Substitutions in a nanobody modeled against a putative killer protein of Advenella mimigardefordensis

The starting design was a 124-residue nanobody (VHH) that sat against loops and strands of its target, the putative plasmid maintenance system killer protein from Advenella mimigardefordensis, using all three CDRs and part of its framework. Every complex described here was a model, and every binding outcome was a prediction drawn from such models, not a measurement. Residues are numbered sequentially along each chain, without an antibody numbering scheme.

Target sequence: MIKSFIHKGLKKFFETGSTAGISAVHAKKLSRMLAVLDELSDIAELNGLWNCHQLIGDRFAQWSLTVSGNWRITFEFENSNVFLVNYEDYH

Starting design: EVQLVESGGGLVQPGGSLRLSCAASGRLFNIRTKGWYRQAPGKGRELVAGIAAFSGQLGYADSVKGRFTISRDNAKNTLYLQMNSLRPEDTAVYYCAFKGIIEIGDYYERYTYWGQGTLVTVSS

Computed backbone of the complex, before any changes:
């Protein structure tokens, strides 16, 4: 289950469907990605999806999914829960 | 006041070993990761080794895998780096860092505490 967000607009989108704080062209994909994250029980379930990989260096212990172009969903995963979900431009 | 104090740096010959320690004082909340970073002259700061505070998941730079081991003592609030088979390219200032989160309204922000650094010089 998703337990926390960093990104305000993404949290509002997840809770209400409002696209005011996200890119409208990403809305359909973000909705699907968030639904999968909310039902996630094992990180291995994301293998092969959205270029899921663990970040390295300064961001070790964080995971990344590709939304489009440079845009990513990042999060931490622990005990079948998803934390600190962010929606960021990866540069 | 929260402080991180590194120790254990020094001059060592290639192939030698050093053990770094990072003692944390003050009250730290919501720490997500702890780690060792290094900065060589003319280079940026890079992660050397890290440990996730809850899961214990480890992260190592490729250049140090098999030679360096991160560990912790939660009772002493201390982070360690065992450095074996040291090479001249390991010469750098080594920094301890504790990364956490703070709740701001309905959202979270990340923060980092840094130590002042300890110099490691690997030279014959």
């Amino acid at each position: 289950m998703i337990k926390s967000f960093i990104h305000k607009g993404l949290k509002k989108f997840f809770e209400t469907g409002s696209t005011a704080g996200i890119s409208a062209v990403h809305a359909k994909k973000l909705s699907r990605m968030l639904a999968v994250l909310d039902e996630l029980s094992d990180i291995a379930e994301l293998n092969g999806l959205w270029n899921c990989h663990q970040l390295i260096g300064d961001r070790f212990a964080q995971w990344s999914l590709t939304v489009s172009g440079n845009w990513r969903i990042t999060f931490e995963f622990e005990n079948s829960n998803v934390f600190l979900v962010n929606y960021e431009d990866y540069h | 006041e929260v402080q991180l104090v590194e120790s254990g740096g020094g001059l060592v010959q290639p192939g030698g070993s050093l053990r770094l320690s990072c003692a944390a004082s003050g009250r730290l909340f919501n720490i997500r990761t702890k780690g060792w970073y290094r900065q060589a002259p003319g280079k940026g700061r890079e992660l050397v080794a890290g440990i996730a505070a809850f899961s214990g998941q480890l992260g190592y730079a490729d250049s140090v895998k098999g030679r360096f081991t991160i560990s912790r003592d939660n009772a002493k609030n201390t982070l360690y780096l065992q450095m074996n088979s040291l090479r001249p390219e390991d010469t750098a200032v080594y920094y301890c860092a504790f990364k956490g989160i703070i709740e701001i309204g309905d959202y979270y922000e990340r923060y980092t505490y840094w130590g002042q650094g300890t110099l490691v010089t690997v030279s014959s």

CDR3 lay along the target's N-terminal segment. Binder D106 and Y107 met the helical target residues K11 and K8, while binder Y108 rested against target S4 and L84 and made a backbone-to-backbone hydrogen bond with F5. Binder I101 also touched L84, and binder R110 reached target I6 and E76. On the target's strands, E76 and E78 formed salt bridges with R32 of CDR1, and F54 of CDR2 lay against E78.

The target loop from Q54 to Q62 provided the rest of the site. Its D58 formed a salt bridge with binder K99 and a hydrogen bond with framework Y37. Binder T33 and L47 lay against target F60, L47 also touched G57, and binder Q57 hydrogen-bonded to target Q54. Each variant was built on the running best, initially the starting design, and compared with it. All substitutions were in the binder.

The first variant was G50N/Y107W. G50, in CDR2, had only grazed target F60, and Y107 had rested against target K8. The pair was computed to be strongly unfavorable. The variant could not be placed on the target with confidence, so its contacts were unknown. Both substitutions added bulk and either might have crowded the interface, but their effects could not be separated.

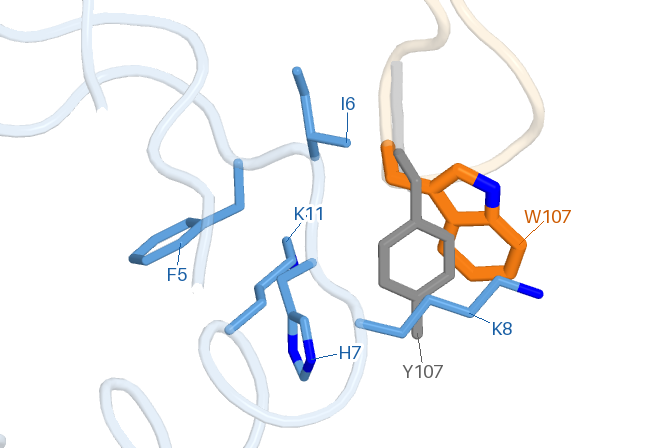
Y107W is shown near target F5, I6, H7, K8 and K11, with the old side chain in gray, the new one in orange and the target's residues in blue. Here and below, any dashes link polar atoms that lie close in one sampled model; only those that persist from model to model count as bonds in the text.

R110F replaced the CDR3 arginine that lay against target I6 and formed a salt bridge with E76. This substitution was computed to be highly unfavorable, and it left no reliable model of the complex. Phenylalanine could in principle cover an isoleucine, but it offers nothing to a carboxylate, so E76 may have lost a polar partner that mattered.

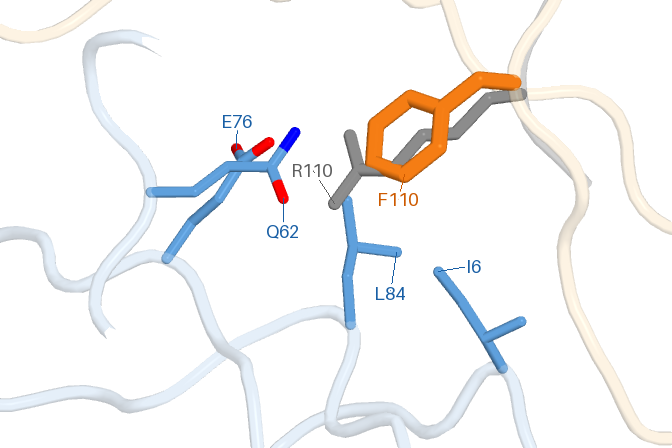
R110F, laid onto the earlier design's pose, is shown with target I6, Q62, E76 and L84.

In K99M, methionine took the place of the CDR3 lysine paired with target D58. The change was computed to be unfavorable, and the binding mode became uncertain. Methionine has much of the length and flexibility of lysine without its charge, which pointed to the lost salt bridge as the likely cause.

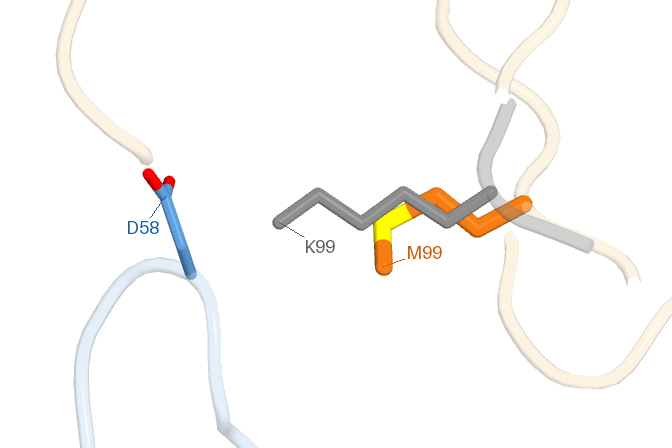
K99M is shown beside target D58.

R110L put a branched aliphatic side chain where arginine had touched target I6 and E76. The computed effect was unfavorable, though less severe than that of phenylalanine. Again no dependable pose emerged. Leucine cannot donate a side-chain hydrogen bond either, so it too would presumably have left E76 unsatisfied on this side.

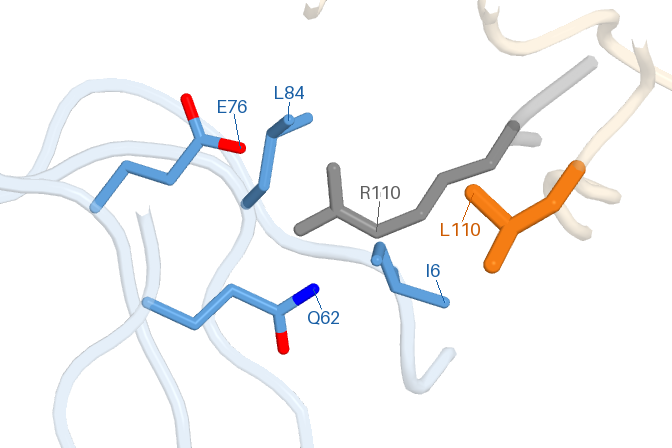
R110L is shown among target I6, Q62, E76 and L84.

D106N/Y107R altered the neighboring CDR3 residues that lay against target K11 and K8, respectively. Together they were computed to be unfavorable, with a placement too uncertain to interpret. The pair removed a negative charge and added a positive one opposite the target's lysines. Poorer electrostatic complementarity was a plausible explanation, although neither substitution was tested alone.

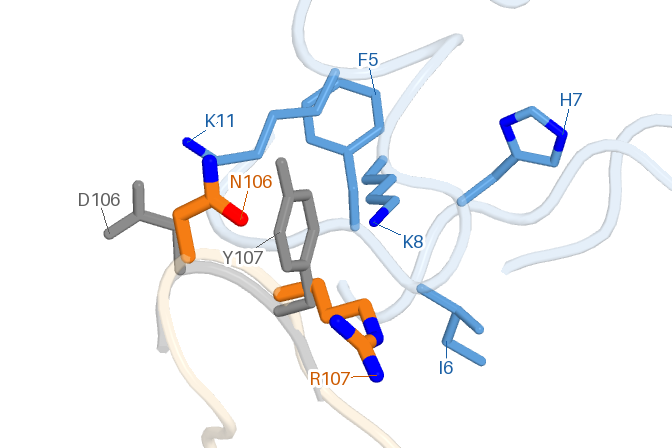
Y107R and D106N are shown with target F5, I6, H7, K8 and K11.

I101T changed the CDR3 isoleucine that touched L84, a target loop residue. It was computed to be favorable, and the variant became the running best. Threonine kept the contact with L84. It retains the β-branched shape of isoleucine while being smaller and more polar, which may have suited the edge of a hydrophobic patch, but the contacts themselves did not explain the gain.

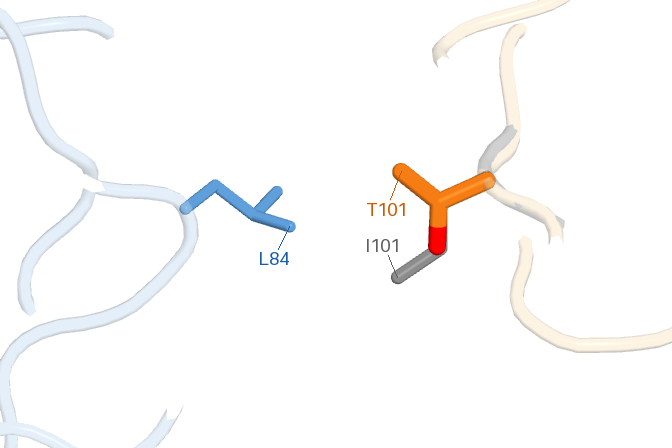
I101T is shown next to target L84.

With T101 carried forward, R32N/K99R changed two basic residues. In the running best, R32 formed a salt bridge with target E76 and touched L84, while K99 paired with D58. The combination was computed to be strongly unfavorable, and the model did not settle on a trustworthy arrangement. Asparagine lacks the reach and charge of R32, and arginine at 99 keeps the charge but presents it on a larger, flatter group. Either change could have disturbed the pairing with the target's acidic residues.

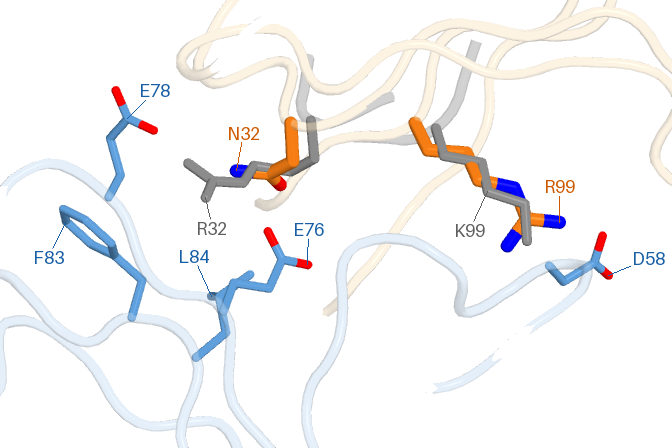
R32N and K99R are shown with target D58, E76, E78, F83 and L84.

F54R exchanged the CDR2 ring that lay against target E78 for a long, basic side chain. The outcome was computed to be very unfavorable. No new contacts could be assigned reliably. Although an arginine near a glutamate might seem attractive, binder R32 already lay in this acidic region, and the phenyl ring may have supplied a close fit that another positive charge could not replace.

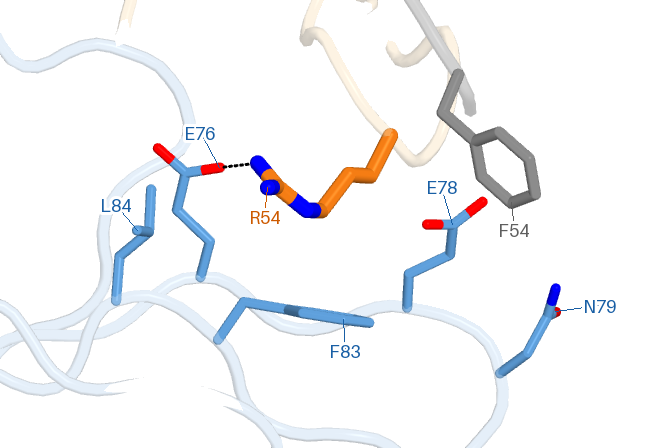
F54R is shown with target E76, E78, N79, F83 and L84.

G59F added an aromatic side chain to a CDR2 position that had made only marginal contact with target F60. It was computed to be essentially neutral and was not retained. The new ring lay against target I56, G57 and F60. There was evidently room for it, but the added contact may have been offset by the loss of glycine's backbone freedom.

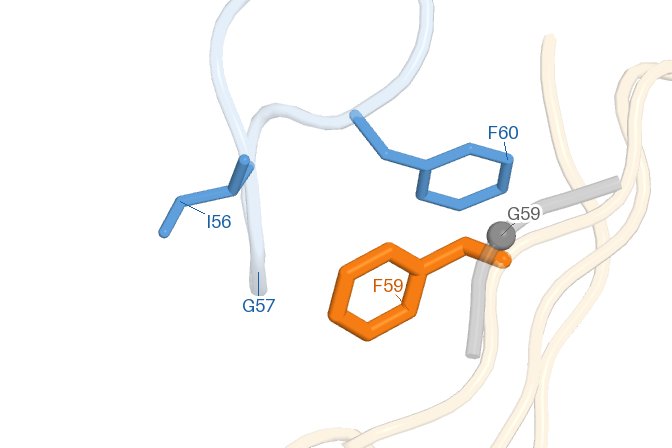
G59F is shown with target I56, G57 and F60.

D106E lengthened the acidic side chain that rested against target K11. The computed outcome was about the same as for the running best, and aspartate was kept. Glutamate formed a salt bridge with K11 but also came close to target E15. The attraction to one and the repulsion from the other may have roughly canceled.

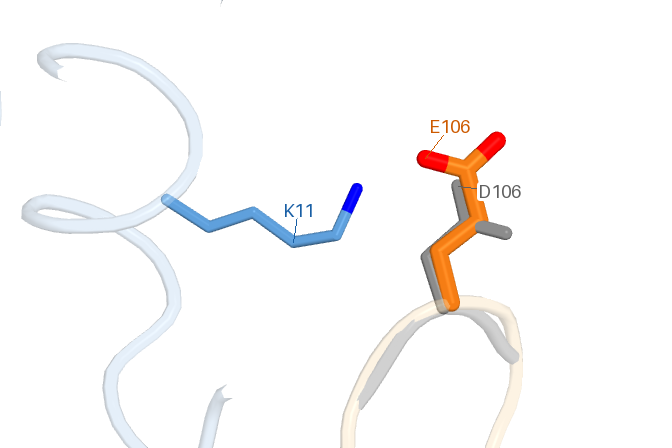
D106E is shown beside target K11.

D106Q/Y108V replaced both the aspartate at target K11 and the tyrosine that touched target S4 and L84 while hydrogen-bonding through its backbone to F5. This variant was computed to be unfavorable. Q106 only brushed K11, and V108 kept the L84 contact but lost both S4 and the bond to F5. A looser hold of CDR3 on the N-terminal segment was the likely cause, with the share of each substitution unresolved.

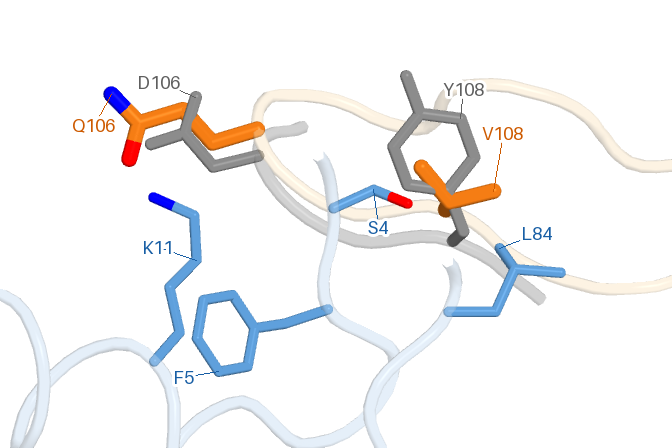
Y108V and D106Q are shown with target S4, F5, K11 and L84.

In Q57Y, tyrosine replaced the CDR2 glutamine that hydrogen-bonded to target Q54. The substitution was computed to be unfavorable. Y57 still made a hydrogen bond to Q54 and additionally lay against Q54 and F60, so the contacts did not account for the decline. As with G59F, extra contact with this loop brought no predicted benefit.

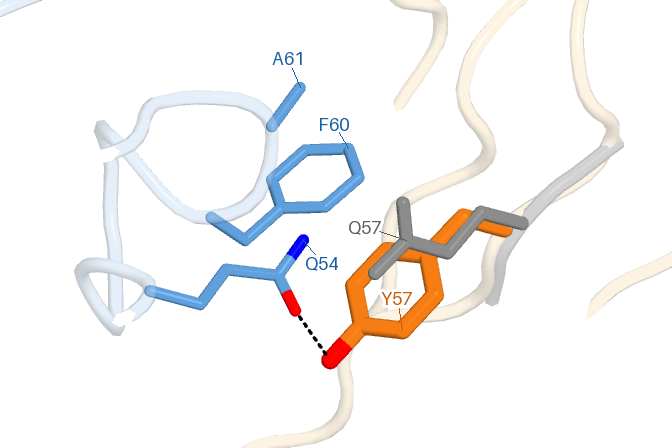
Q57Y is shown with target Q54, F60 and A61.

A52D/F54Y modified two CDR2 residues, the alanine that lightly touched target F60 and A61 and the phenylalanine against target E78. A large unfavorable effect was computed, and the variant had no well-defined position on the target. Aspartate would have put a charge beside nonpolar side chains, while tyrosine would have needed room for a hydroxyl near E78. Either could have been responsible.

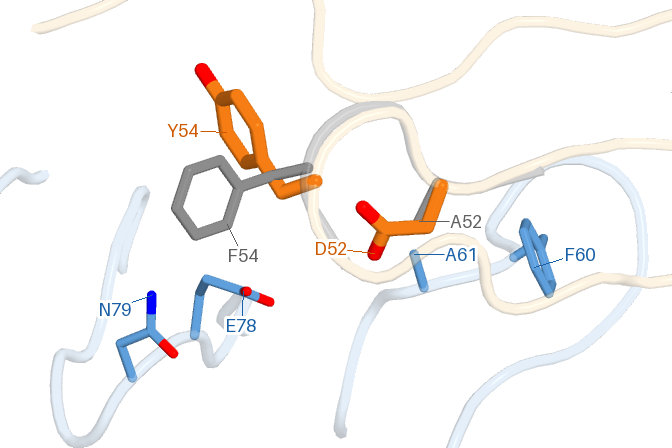
F54Y and A52D are shown with target F60, A61, E78 and N79.

G59A/R110I combined a change at the glycine skimming target F60 with one at the arginine contacting target I6 and E76. The two together were computed to be unfavorable. A59 rested against F60, and I110 preserved the I6 contact but had no interaction with E76. Because position 59 had tolerated phenylalanine and other nonpolar residues at 110 had fared poorly, R110I was the likelier cause, although it was not isolated.

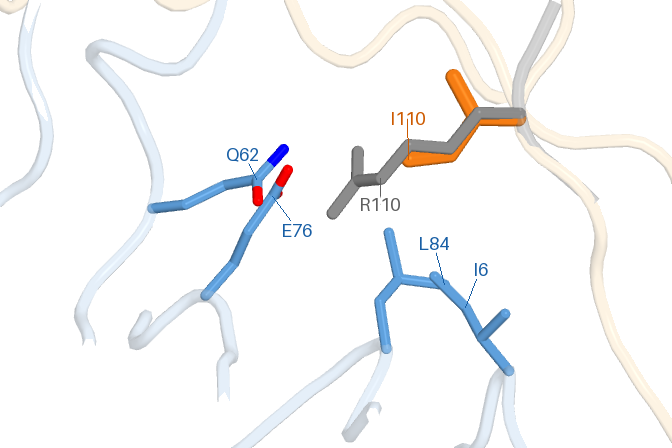
R110I is shown with target I6, Q62, E76 and L84.

G50M placed a long, flexible side chain at the other CDR2 glycine that grazed target F60. This was computed to be unfavorable. M50 lay against F60, and binder Y37 gained contact with target D58, neither of which explained the loss. Taken with the earlier variant containing G50N, the result suggested that this position accommodated a side chain poorly.

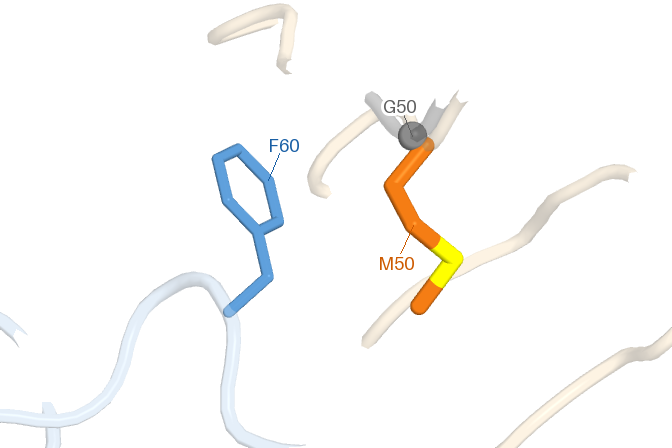
G50M is shown beside target F60.

Y107H reduced the size of the CDR3 ring, which in the running best touched target K8 and K11. The change was computed to be favorable and joined T101 in the new running best. H107 contacted target I6 and K8 and no longer touched K11, while binder R110 lost its contact with I6. The smaller side chain may have fitted more easily toward I6, consistent with the poor results of variants that had tryptophan or arginine here.

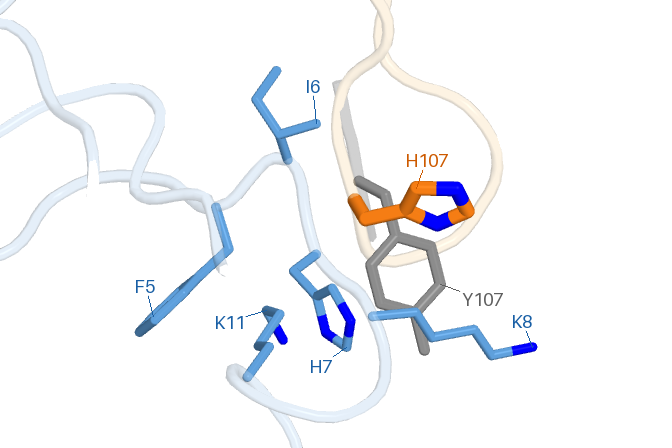
Y107H is shown with target F5, I6, H7, K8 and K11.

H107I/R110Y replaced that histidine, lying against target I6 and K8, along with the arginine that formed a salt bridge with target E76. The pair was computed to be favorable and became the running best. I107 kept the contacts with I6 and K8. Y110 lay against target I6, Q62 and L84 and hydrogen-bonded to Q62 and E76, while binder R32 and Y37 gained contact with target E76 and D58, respectively.

Neither substitution could be credited alone, but the geometry suggested why tyrosine was accommodated. Its ring covered nonpolar surface, and its hydroxyl gave E76 the polar partner that phenylalanine, leucine and isoleucine could not. A positive charge at 110 was therefore dispensable, at least alongside I107.

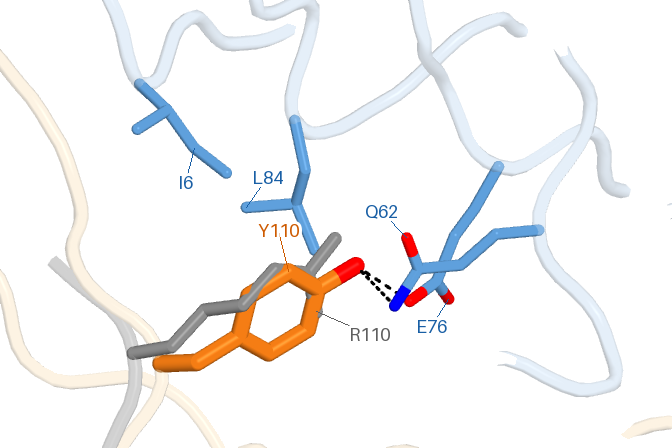
R110Y is shown with target I6, Q62, E76 and L84.

This last variant was the best overall and differed from the starting design by I101T/Y107I/R110Y. It was computed to be far more favorable than the start, and its interface was predicted with confidence. In that model, binder D106 also formed a salt bridge with target K11, K99 hydrogen-bonded to the backbone of target D58 in addition to its salt bridge, and F54 touched target N79 as well as E78.

Final design: EVQLVESGGGLVQPGGSLRLSCAASGRLFNIRTKGWYRQAPGKGRELVAGIAAFSGQLGYADSVKGRFTISRDNAKNTLYLQMNSLRPEDTAVYYCAFKGTIEIGDIYEYYTYWGQGTLVTVSS

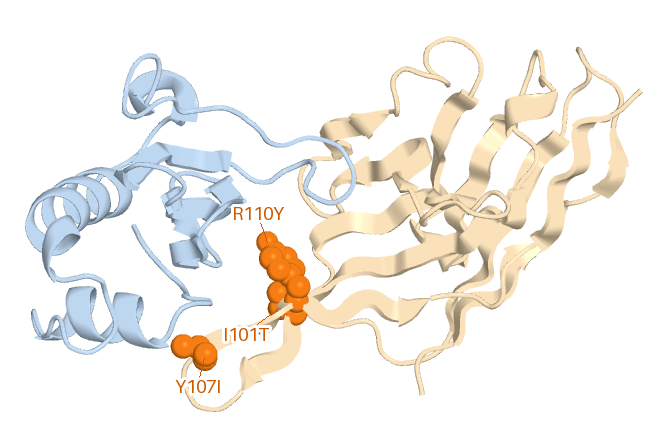
The whole final complex is shown with the target in pale blue, the binder in pale orange and the side chains that differ from the start as orange spheres.

Overall, the predictions favored a binder that gave the target's acidic residues polar partners while covering the nonpolar surface around I6 and L84. Target D58 was best served by lysine at binder position 99. Position 110 called for a side chain able to bond with E76, with tyrosine also reaching I6, Q62 and L84. R32 paired with E76 and E78, and Y108 held the N-terminal segment, though each was changed only in combination. Elsewhere in CDR3, the models favored threonine at 101 against L84, a compact residue such as histidine or isoleucine at 107 against I6 and K8, and an acid at 106 facing K11.

In CDR2, the predictions favored keeping G50, F54 and Q57, and probably A52, whereas position 59 tolerated a large side chain without benefit. T33, Y37 and L47 contacted the target's G57 to F60 stretch but were never varied. The changes to avoid, as far as the models indicated, were a wholly nonpolar residue at 110, loss of the charge at 99, arginine at 54, and probably a bulkier or basic residue at 107. Adding side-chain bulk around target F60 produced more contact but never a better predicted outcome.